# Fitting a nanobody to an exposed strand on a response regulator domain

An exposed β-strand poses two chemical problems for a binder. Its backbone needs precisely placed hydrogen-bond partners, and the side chains around it need a surface that suits both their shape and their polarity. On this target, a response regulatory domain-containing protein from Actinomycetes, the surrounding helices and loops mix nonpolar patches with charged residues.

Target sequence: MNTFRVALIDDHEIVARGFADLFASAPGISVIALARTVDELLEILEDAAQPALDLVILDLRLADGSTPALNVRRLREAGSAVLAFTGGDDTALVRSAAHSGVLGVIRKSEPAAVLLDAVRQAAVGEPVASTEWAAALDGDPELSDAGLSARERQVLSLYAAGAKAPLVAATAGVTESTVIDYIRRIRSKYERVGRPANTKVDLYKRALEDGILPVPGNRGARPPAVADSD

The binder is a 120-residue nanobody that starts as: EVQLVESGGGLVQPGGSLRLSCAASGFAFSKTYMSWVRQAPGKGLEWIGRIHLDGRTEYNPSLKSLVTISRDNSKNTLYLQMNSLRAEDTATYYCATSAILYRKWIDAYWGQGTTVTVSS

Here is the predicted structure of the unmutated complex.
Amino acid sequence: MNTFRVALIDDHEIVARGFADLFASAPGISVIALARTVDELLEILEDAAQPALDLVILDLRLADGSTPALNVRRLREAGSAVLAFTGGDDTALVRSAAHSGVLGVIRKSEPAAVLLDAVRQAAVGEPVASTEWAAALDGDPELSDAGLSARERQVLSLYAAGAKAPLVAATAGVTESTVIDYIRRIRSKYERVGRPANTKVDLYKRALEDGILPVPGNRGARPPAVADSD
Amino acid sequence: EVQLVESGGGLVQPGGSLRLSCAASGFAFSKTYMSWVRQAPGKGLEWIGRIHLDGRTEYNPSLKSLVTISRDNSKNTLYLQMNSLRAEDTATYYCATSAILYRKWIDAYWGQGTTVTVSS
Repeated sequence: MNTFRVALIDDHEIVARGFADLFASAPGISVIALARTVDELLEILEDAAQPALDLVILDLRLADGSTPALNVRRLREAGSAVLAFTGGDDTALVRSAAHSGVLGVIRKSEPAAVLLDAVRQAAVGEPVASTEWAAALDGDPELSDAGLSARERQVLSLYAAGAKAPLVAATAGVTESTVIDYIRRIRSKYERVGRPANTKVDLYKRALEDGILPVPGNRGARPPAVADSD
Repeated sequence: EVQLVESGGGLVQPGGSLRLSCAASGFAFSKTYMSWVRQAPGKGLEWIGRIHLDGRTEYNPSLKSLVTISRDNSKNTLYLQMNSLRAEDTATYYCATSAILYRKWIDAYWGQGTTVTVSS
């Protein structure tokens, strides 16, 4: 049986004690430390000459004012995977974590069985899908507006959805060469705001970010931890 | 399933010695801090000591000269050697996993305990 070393960063002691209690009998999981901040956790590991943890569960709202992006980067640079932990009412923090390379974002209010399964899944390095993660990517207000015209949005939506240039042209009522010009202009507008779109995959990603296409995680991703409630 | 099973308890005469064992399974024993704790009849819990991953030990100062904690990672077994036992050492002895909470030690998972009775 693979056994994983895990820590929690949360500055609410009741949450930390509840986590320790819940996971005390969890097969395959050893909770090593529960800390208030990233600094504190790293100091604990250094003082004890401990190897990197397999997983850190990171509260997104910490009283030290640290940001999710910085915290996730520091933990990953220290060699640990990160699973984000949220109260569920701070969309900006969830969005920041979702863009920072966490394995998932999970609510503190989830039933114990859901939390156990999510932590086990993240401990083996598997992403943990959640509606919070999908919602955080849908309509991100912190992304710079590329300023696409209505026609450019129409062209992008068709092209990113997989339509070839002739079909895009027919649907938009223009020539195929005009469609190519639109795609070039769309890429230029994204580049101008620091969101390059040099490949077809980039254009697809920009369409998702800007709400021009549905976010794919919302339709097919039920977190596996929700399904196993023993 | 995480399990800690203490054994080796029983009746012993004052001045005697006893070695308790704690068989562990279901977690990374060699990568986990381990503790011994006891509870005398009608009294609260008394921490005996802790063993770290590298074998360093810490002891309750009042018990330090009487006890030795060791571990055998190849057998997933924690040991408590007790010498010069007295009637006041009569207690239920527990092994536990330990973790650090906010720079303080906590005992997270407990075994069922083994009873030691020191009686003349």

Every structure and outcome here comes from prediction, and none has been measured. Residues are numbered sequentially along each chain, not by an antibody scheme. Each variant is compared with the baseline, the best design so far.

## Ser98Leu, Ile100Val and Tyr102Leu

This variant scores far below the starting design and has no reliable pose. In the baseline, Ile100 and Tyr102 of the binder's third binding loop, CDR3, pair backbone to backbone with the target at Ile32 and Leu34. Tyr102 also hydrogen-bonds to the backbone of target Asp10, His12 and Glu13. A leucine side chain cannot form hydrogen bonds, a plausible cost, although all three swaps remain suspects.

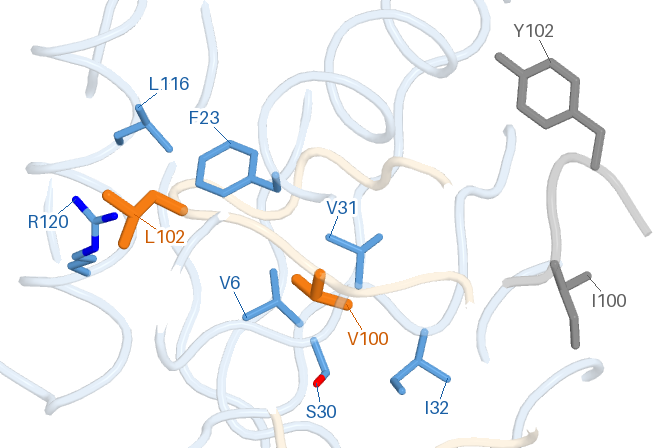
Tyr102Leu and Ile100Val are laid onto the earlier pose, with old side chains gray, new ones orange, and target residues, including Val31 and Ile32, blue. The close-ups each come from a single predicted structure, whose polar contacts are dashed; only those that persist from model to model count as bonds in the text.

## Ile100Val and Ile106Leu

Predicted affinity is far lower, and the binder again cannot be placed with confidence. Its Ile100 normally rests against target Ile44, while its Ile106 only grazes the target. Valine's shorter reach or leucine's different branching may unsettle the loop, conservative as both swaps look.

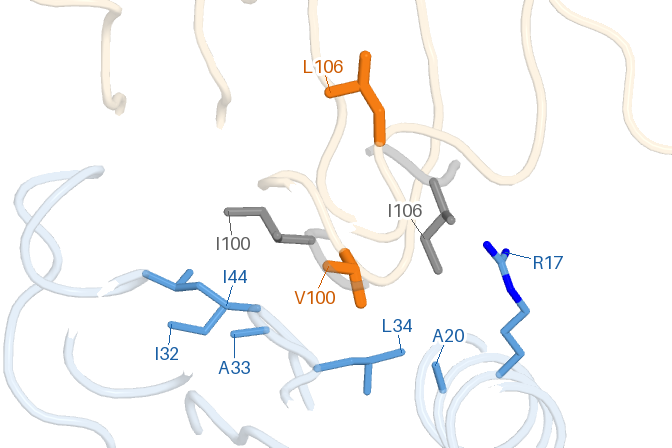
Ile100Val and Ile106Leu are shown with target Arg17, Ala20, Leu34 and Ile44.

## Thr32Ser, His52Tyr and Ala108Leu

The calculation favors this variant, which becomes the baseline. Binder Ser32 hydrogen-bonds to target Ser30, which threonine only brushed. Leu108 lies against target Ala24 and Val31, a nonpolar patch that alanine scarcely reached. Binder position 52 has no steady contact before or after, and Arg103 loses its salt bridge to target Glu40. Either new contact could explain the gain.

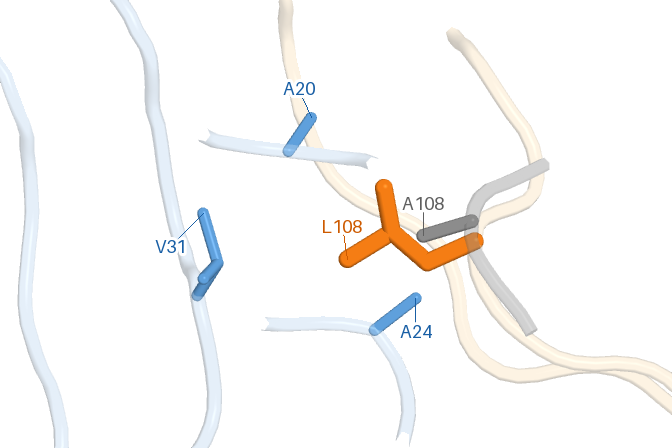
Ala108Leu is shown with target Ala20, Ala24 and Val31.

## Tyr33Ser, Ala99Leu and Ile100Trp

These swaps are strongly disfavored, leaving no dependable model of the complex. In the baseline, binder Tyr33 contacts target Ala48 and Gln50, and binder Ala99 fits against target Val31 and Ile32. Enlarging positions 99 and 100 may crowd the paired backbones apart, while serine would give up the ring's packing.

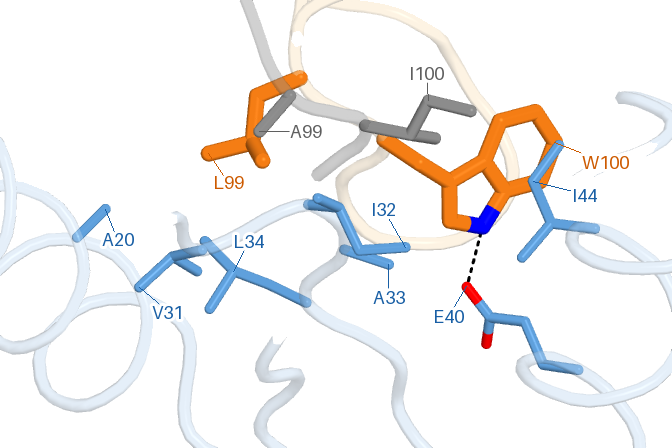
Ile100Trp and Ala99Leu appear with target Val31, Ile32, Leu34 and Ile44.

## Leu108Asn

On its own, this swap scores far below the baseline. Leucine's packing against target Ala24 and Val31 gives way to glancing contact with target Ala20 and Ala24. An amide is costly to strip of water, and these nonpolar side chains offer no hydrogen bonds in return, which probably explains the drop. Binder Arg103 regains its salt bridge to target Glu40 without rescuing the variant.

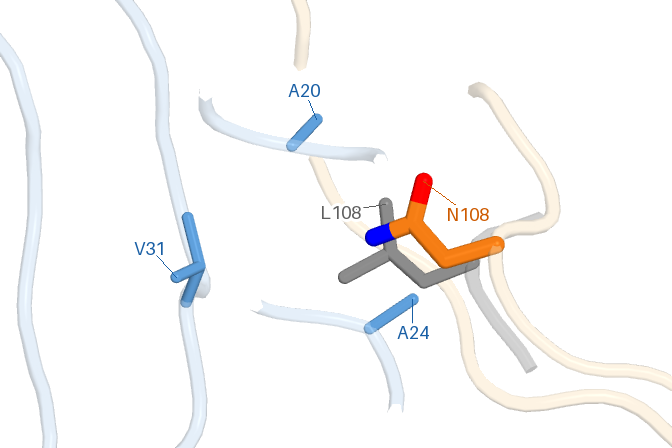
Leu108Asn is drawn with target Ala20, Ala24 and Val31.

## Leu53Pro

Predicted affinity is essentially unchanged, and the baseline keeps leucine. This CDR2 residue leans on target Gln50, whereas proline hardly reaches it, suggesting that the contact contributes little.

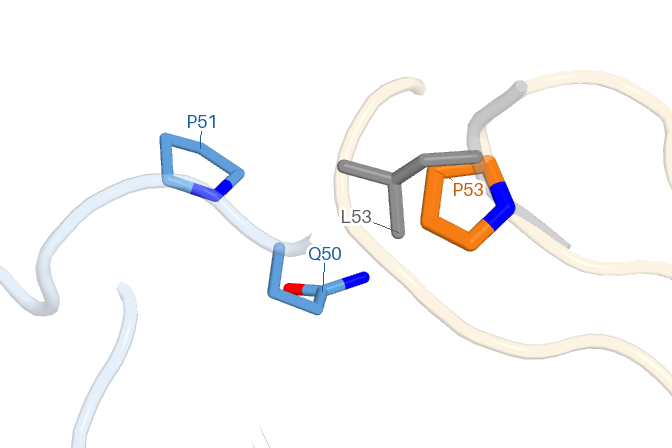
Leu53Pro is shown with target Gln50 and Pro51.

## Lys31Gln, Ala99Tyr and Arg103Gln

The calculation strongly disfavors this combination. Binder position 31 shifts from target Arg5 to Thr3 and Ser30. Tyr99 keeps target Val31 but trades Ile32 for Ala20, and Gln103 replaces a salt bridge to target Glu43 with a neutral hydrogen bond. Contacts also change at unedited positions, so the bulky tyrosine may be displacing the binder, though its effect is not isolated.

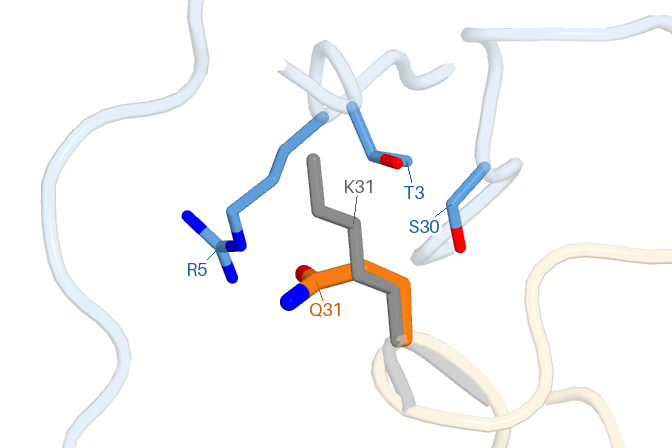
Lys31Gln appears with target Thr3, Arg5 and Ser30, with the old binder laid onto the new pose.

## Ala28Phe, Arg56Lys and Tyr102Gln

This variant scores far below the baseline, and its placement is uncertain. Besides making hydrogen bonds, binder Tyr102 nestles among target Asp11, Glu13, Ala16, Leu34, Ala35 and Arg36. Glutamine is polar but lacks a broad ring to fill that space. Phenylalanine might also crowd target Thr3, which binder Ala28 contacts, while the replaced Arg56 only skims target Asp47.

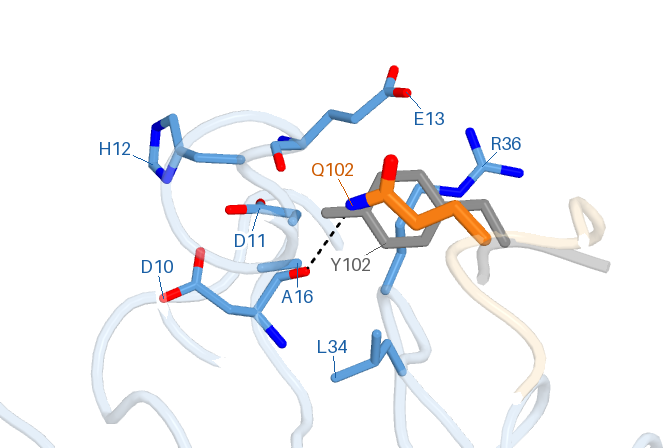
Tyr102Gln is shown with target Asp10, His12, Glu13, Leu34 and Arg36.

## Asp54Gln, Ile100Thr and Tyr109Arg

Predicted affinity falls sharply, and no trustworthy pose emerges. Threonine puts a hydroxyl where binder Ile100 meets nonpolar target Ile44, and arginine puts a charge where binder Tyr109 covers target Ala24 and Ser25. Either could be costly. Binder Asp54 has no steady contact to lose.

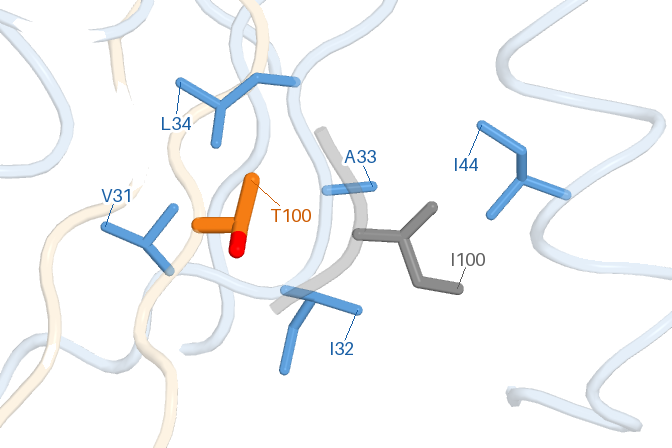
Ile100Thr is laid onto the earlier pose, with target Ile32, Leu34 and Ile44.

## Gly26Val, Tyr33Trp and Arg103His

Together these score above the baseline and are carried forward. Binder Trp33 loses tyrosine's hydrogen bond to target Gln50 but extends its packing to target Ile32. Val26 loses glycine's backbone hydrogen bond to target Gly28, and His103 gives up the salt bridge to target Glu43. The broader ring, or new CDR1 contacts with target Thr3, may outweigh those losses.

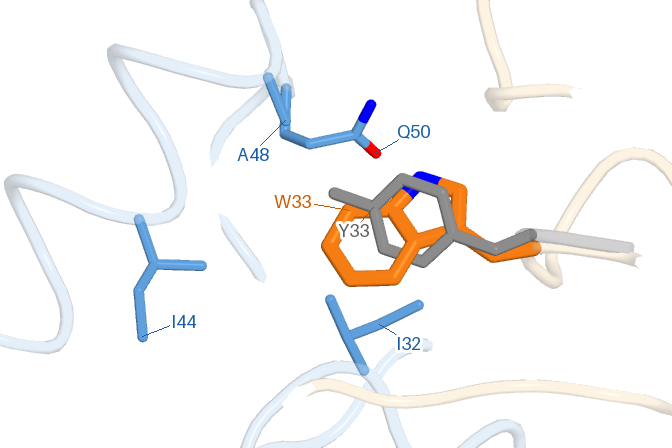
Tyr33Trp is drawn with target Ile32, Ile44, Ala48 and Gln50.

## Val26Tyr, Ser32Asn and Tyr102Lys

The variant is heavily disfavored and has no credible pose. Flexible, charged lysine seems a poor substitute for the ring and hydroxyl of binder Tyr102, even with acidic target residues nearby. The other swaps may contribute, since binder Ser32 hydrogen-bonds to target Ser30, although Val26 makes only faint contact.

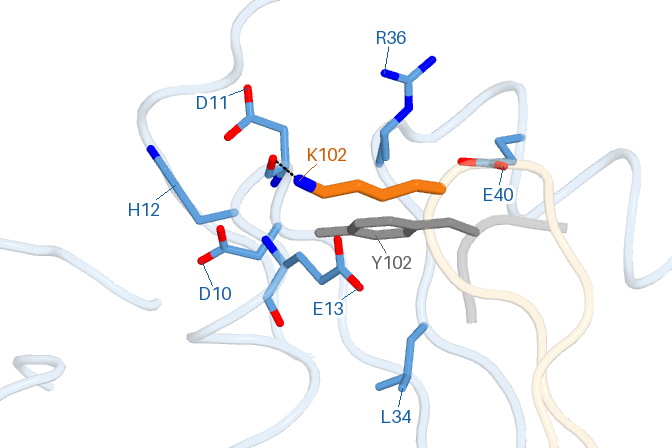
Tyr102Lys appears with target Asp10, Asp11, Glu13, Leu34 and Arg36.

## Trp33Tyr and His103Arg

Predicted affinity is higher with these two reversions, giving a new baseline that retains Val26. Binder Arg103 recovers the salt bridge to target Glu43 and lies along target Glu40 and Ile44. Tyr33 packs only against target Ile32 in this model. The restored charge pair plausibly helps, even as binder Lys31 moves close to the like-charged target Arg5. An improved combination can evidently contain swaps that are not worth keeping.

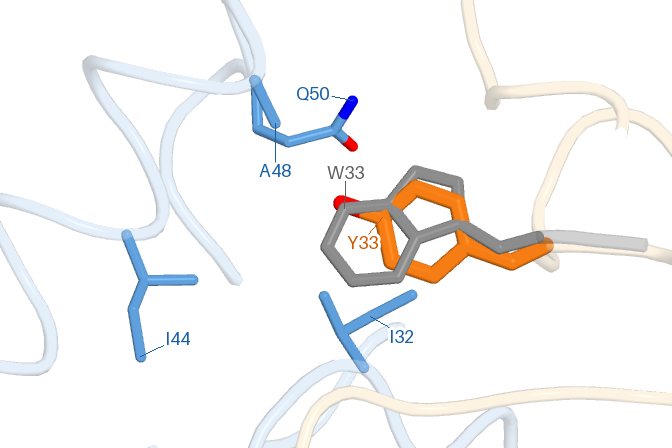
Trp33Tyr is shown with target Ile32, Ile44, Ala48 and Gln50.

## Val26Thr, Leu53Arg and Arg56Val

This set scores far below the baseline. Binder Val26 now rests on target Pro27 and hydrogen-bonds to the backbone of target Gly28, and threonine loses both contacts. Arg53 replaces leucine's packing against target Arg5, Ile32 and Gln50 with a contact to target Pro51, and brings a positive charge near that same Arg5. Repulsion is a likely contributor. Val56 loses only light contacts.

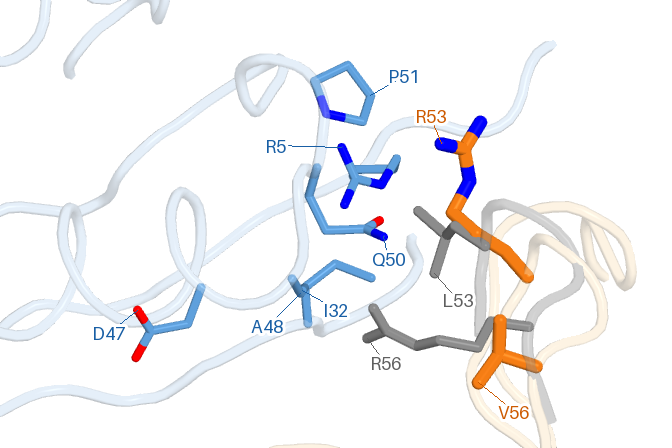
Leu53Arg and Arg56Val appear with target Arg5, Asp47, Gln50 and Pro51.

## Phe29Ile

The calculation favors this single swap, and it joins the baseline. Neither side chain makes steady contact with the target, and binder Phe27 loses its packing against target Thr3, so the contacts do not explain the gain. A change in how CDR1 is supported from within is one possibility.

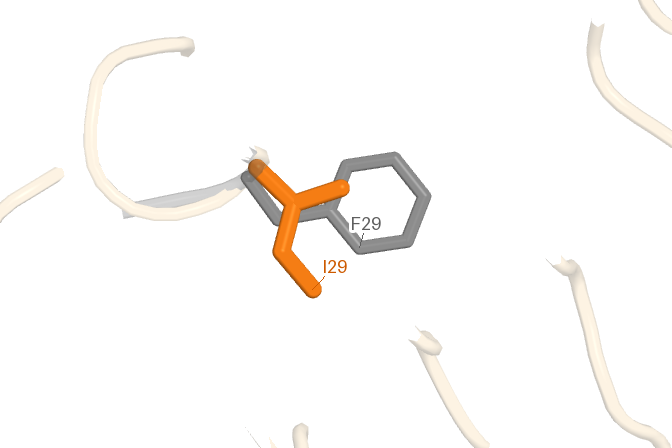
Phe29Ile is shown with no target residue close enough to draw.

## Val26Gly, Leu53Pro and Leu108Ala

The variant scores about level with the baseline and is not adopted. Binder Gly26 keeps the backbone bond to target Gly28, Pro53 retains packing only with target Gln50, and Ala108 just grazes target Ala24. A regained salt bridge from binder Arg103 to target Glu40 may offset the lost packing. Alanine's tolerance here suggests that asparagine's problem at position 108 is more than lost contact.

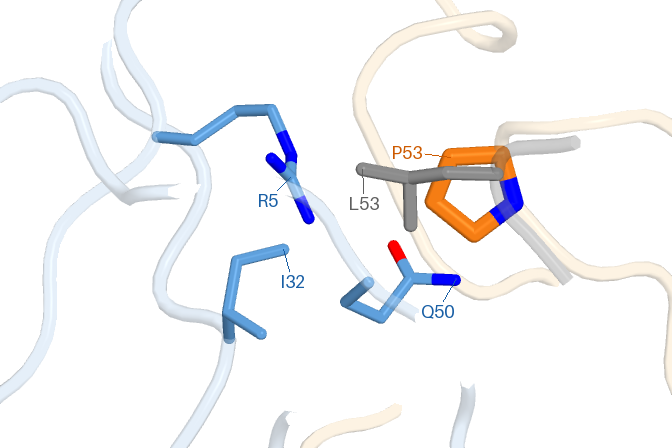
Leu53Pro is drawn with target Arg5, Ile32 and Gln50.

## Val26Trp and Leu101Ile

Predicted affinity hardly moves, so the baseline stands. Binder Trp26 makes the same contacts as valine with target Pro27 and Gly28, apparently gaining nothing from its size. Ile101 keeps leucine's contact with target Leu34 but loses the one with target Arg17.

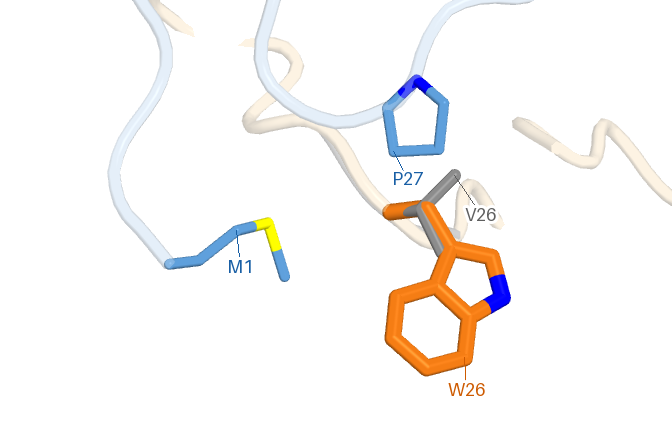
Val26Trp appears with target Met1 and Pro27.

## Arg56Leu, Leu101Tyr and Arg103Phe

These swaps leave predicted affinity far lower. Binder Leu56 loses arginine's hydrogen bond to the backbone of target Ala48. Phe103 still packs against the helix but cannot form the salt bridge to target Glu43. Tyr101 gains a hydrogen bond to the backbone of target Glu13, while neighboring Tyr102 loses its bond to target His12. The lost polar interactions may together outweigh the new contacts.

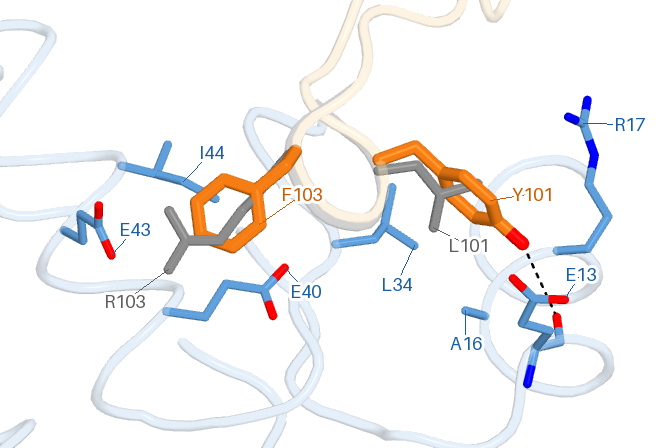
Leu101Tyr and Arg103Phe are shown with target Glu13, Leu34, Glu40 and Glu43.

## What the predictions favor

The best design is the baseline established by Phe29Ile, which scores far above the start. It carries Gly26Val, Phe29Ile, Thr32Ser, His52Tyr and Ala108Leu.

Final sequence: EVQLVESGGGLVQPGGSLRLSCAASVFAISKSYMSWVRQAPGKGLEWIGRIYLDGRTEYNPSLKSLVTISRDNSKNTLYLQMNSLRAEDTATYYCATSAILYRKWIDLYWGQGTTVTVSS

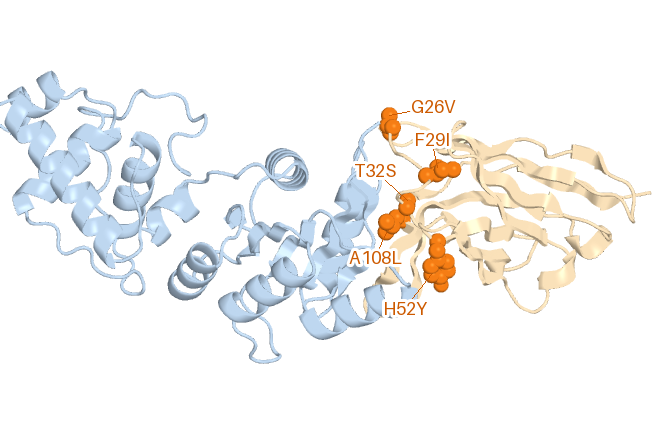
The final complex shows the target in pale blue and the binder in pale orange, with side chains that differ from the start as orange spheres.

The predictions favor a CDR3 that pairs with the target backbone at Ile32 and Leu34. Its core is a small Ala99, a branched nonpolar Ile100, and Tyr102, which combines ring packing with hydrogen bonding. Every variant that changes binder position 100 or 102 loses a reliable pose, although none changes either alone.

Around that core, the calculation favors a nonpolar residue at binder position 108, facing target Ala24 and Val31. Arginine at 103 suits the target's acidic helix, though histidine also appears in an improved variant. Binder Tyr33, Tyr52 and Tyr109 extend the packed surface, and isoleucine is preferred to phenylalanine at 29. Position 26 accepts side chains of very different sizes, and 53 accepts leucine or proline.

The clearest thing to avoid is a polar amide at binder position 108. With less certainty, because the swaps come in groups, the predictions also argue against bulk at 99, a positive charge at 53 beside target Arg5, and replacing the binder's Ile100 or Tyr102.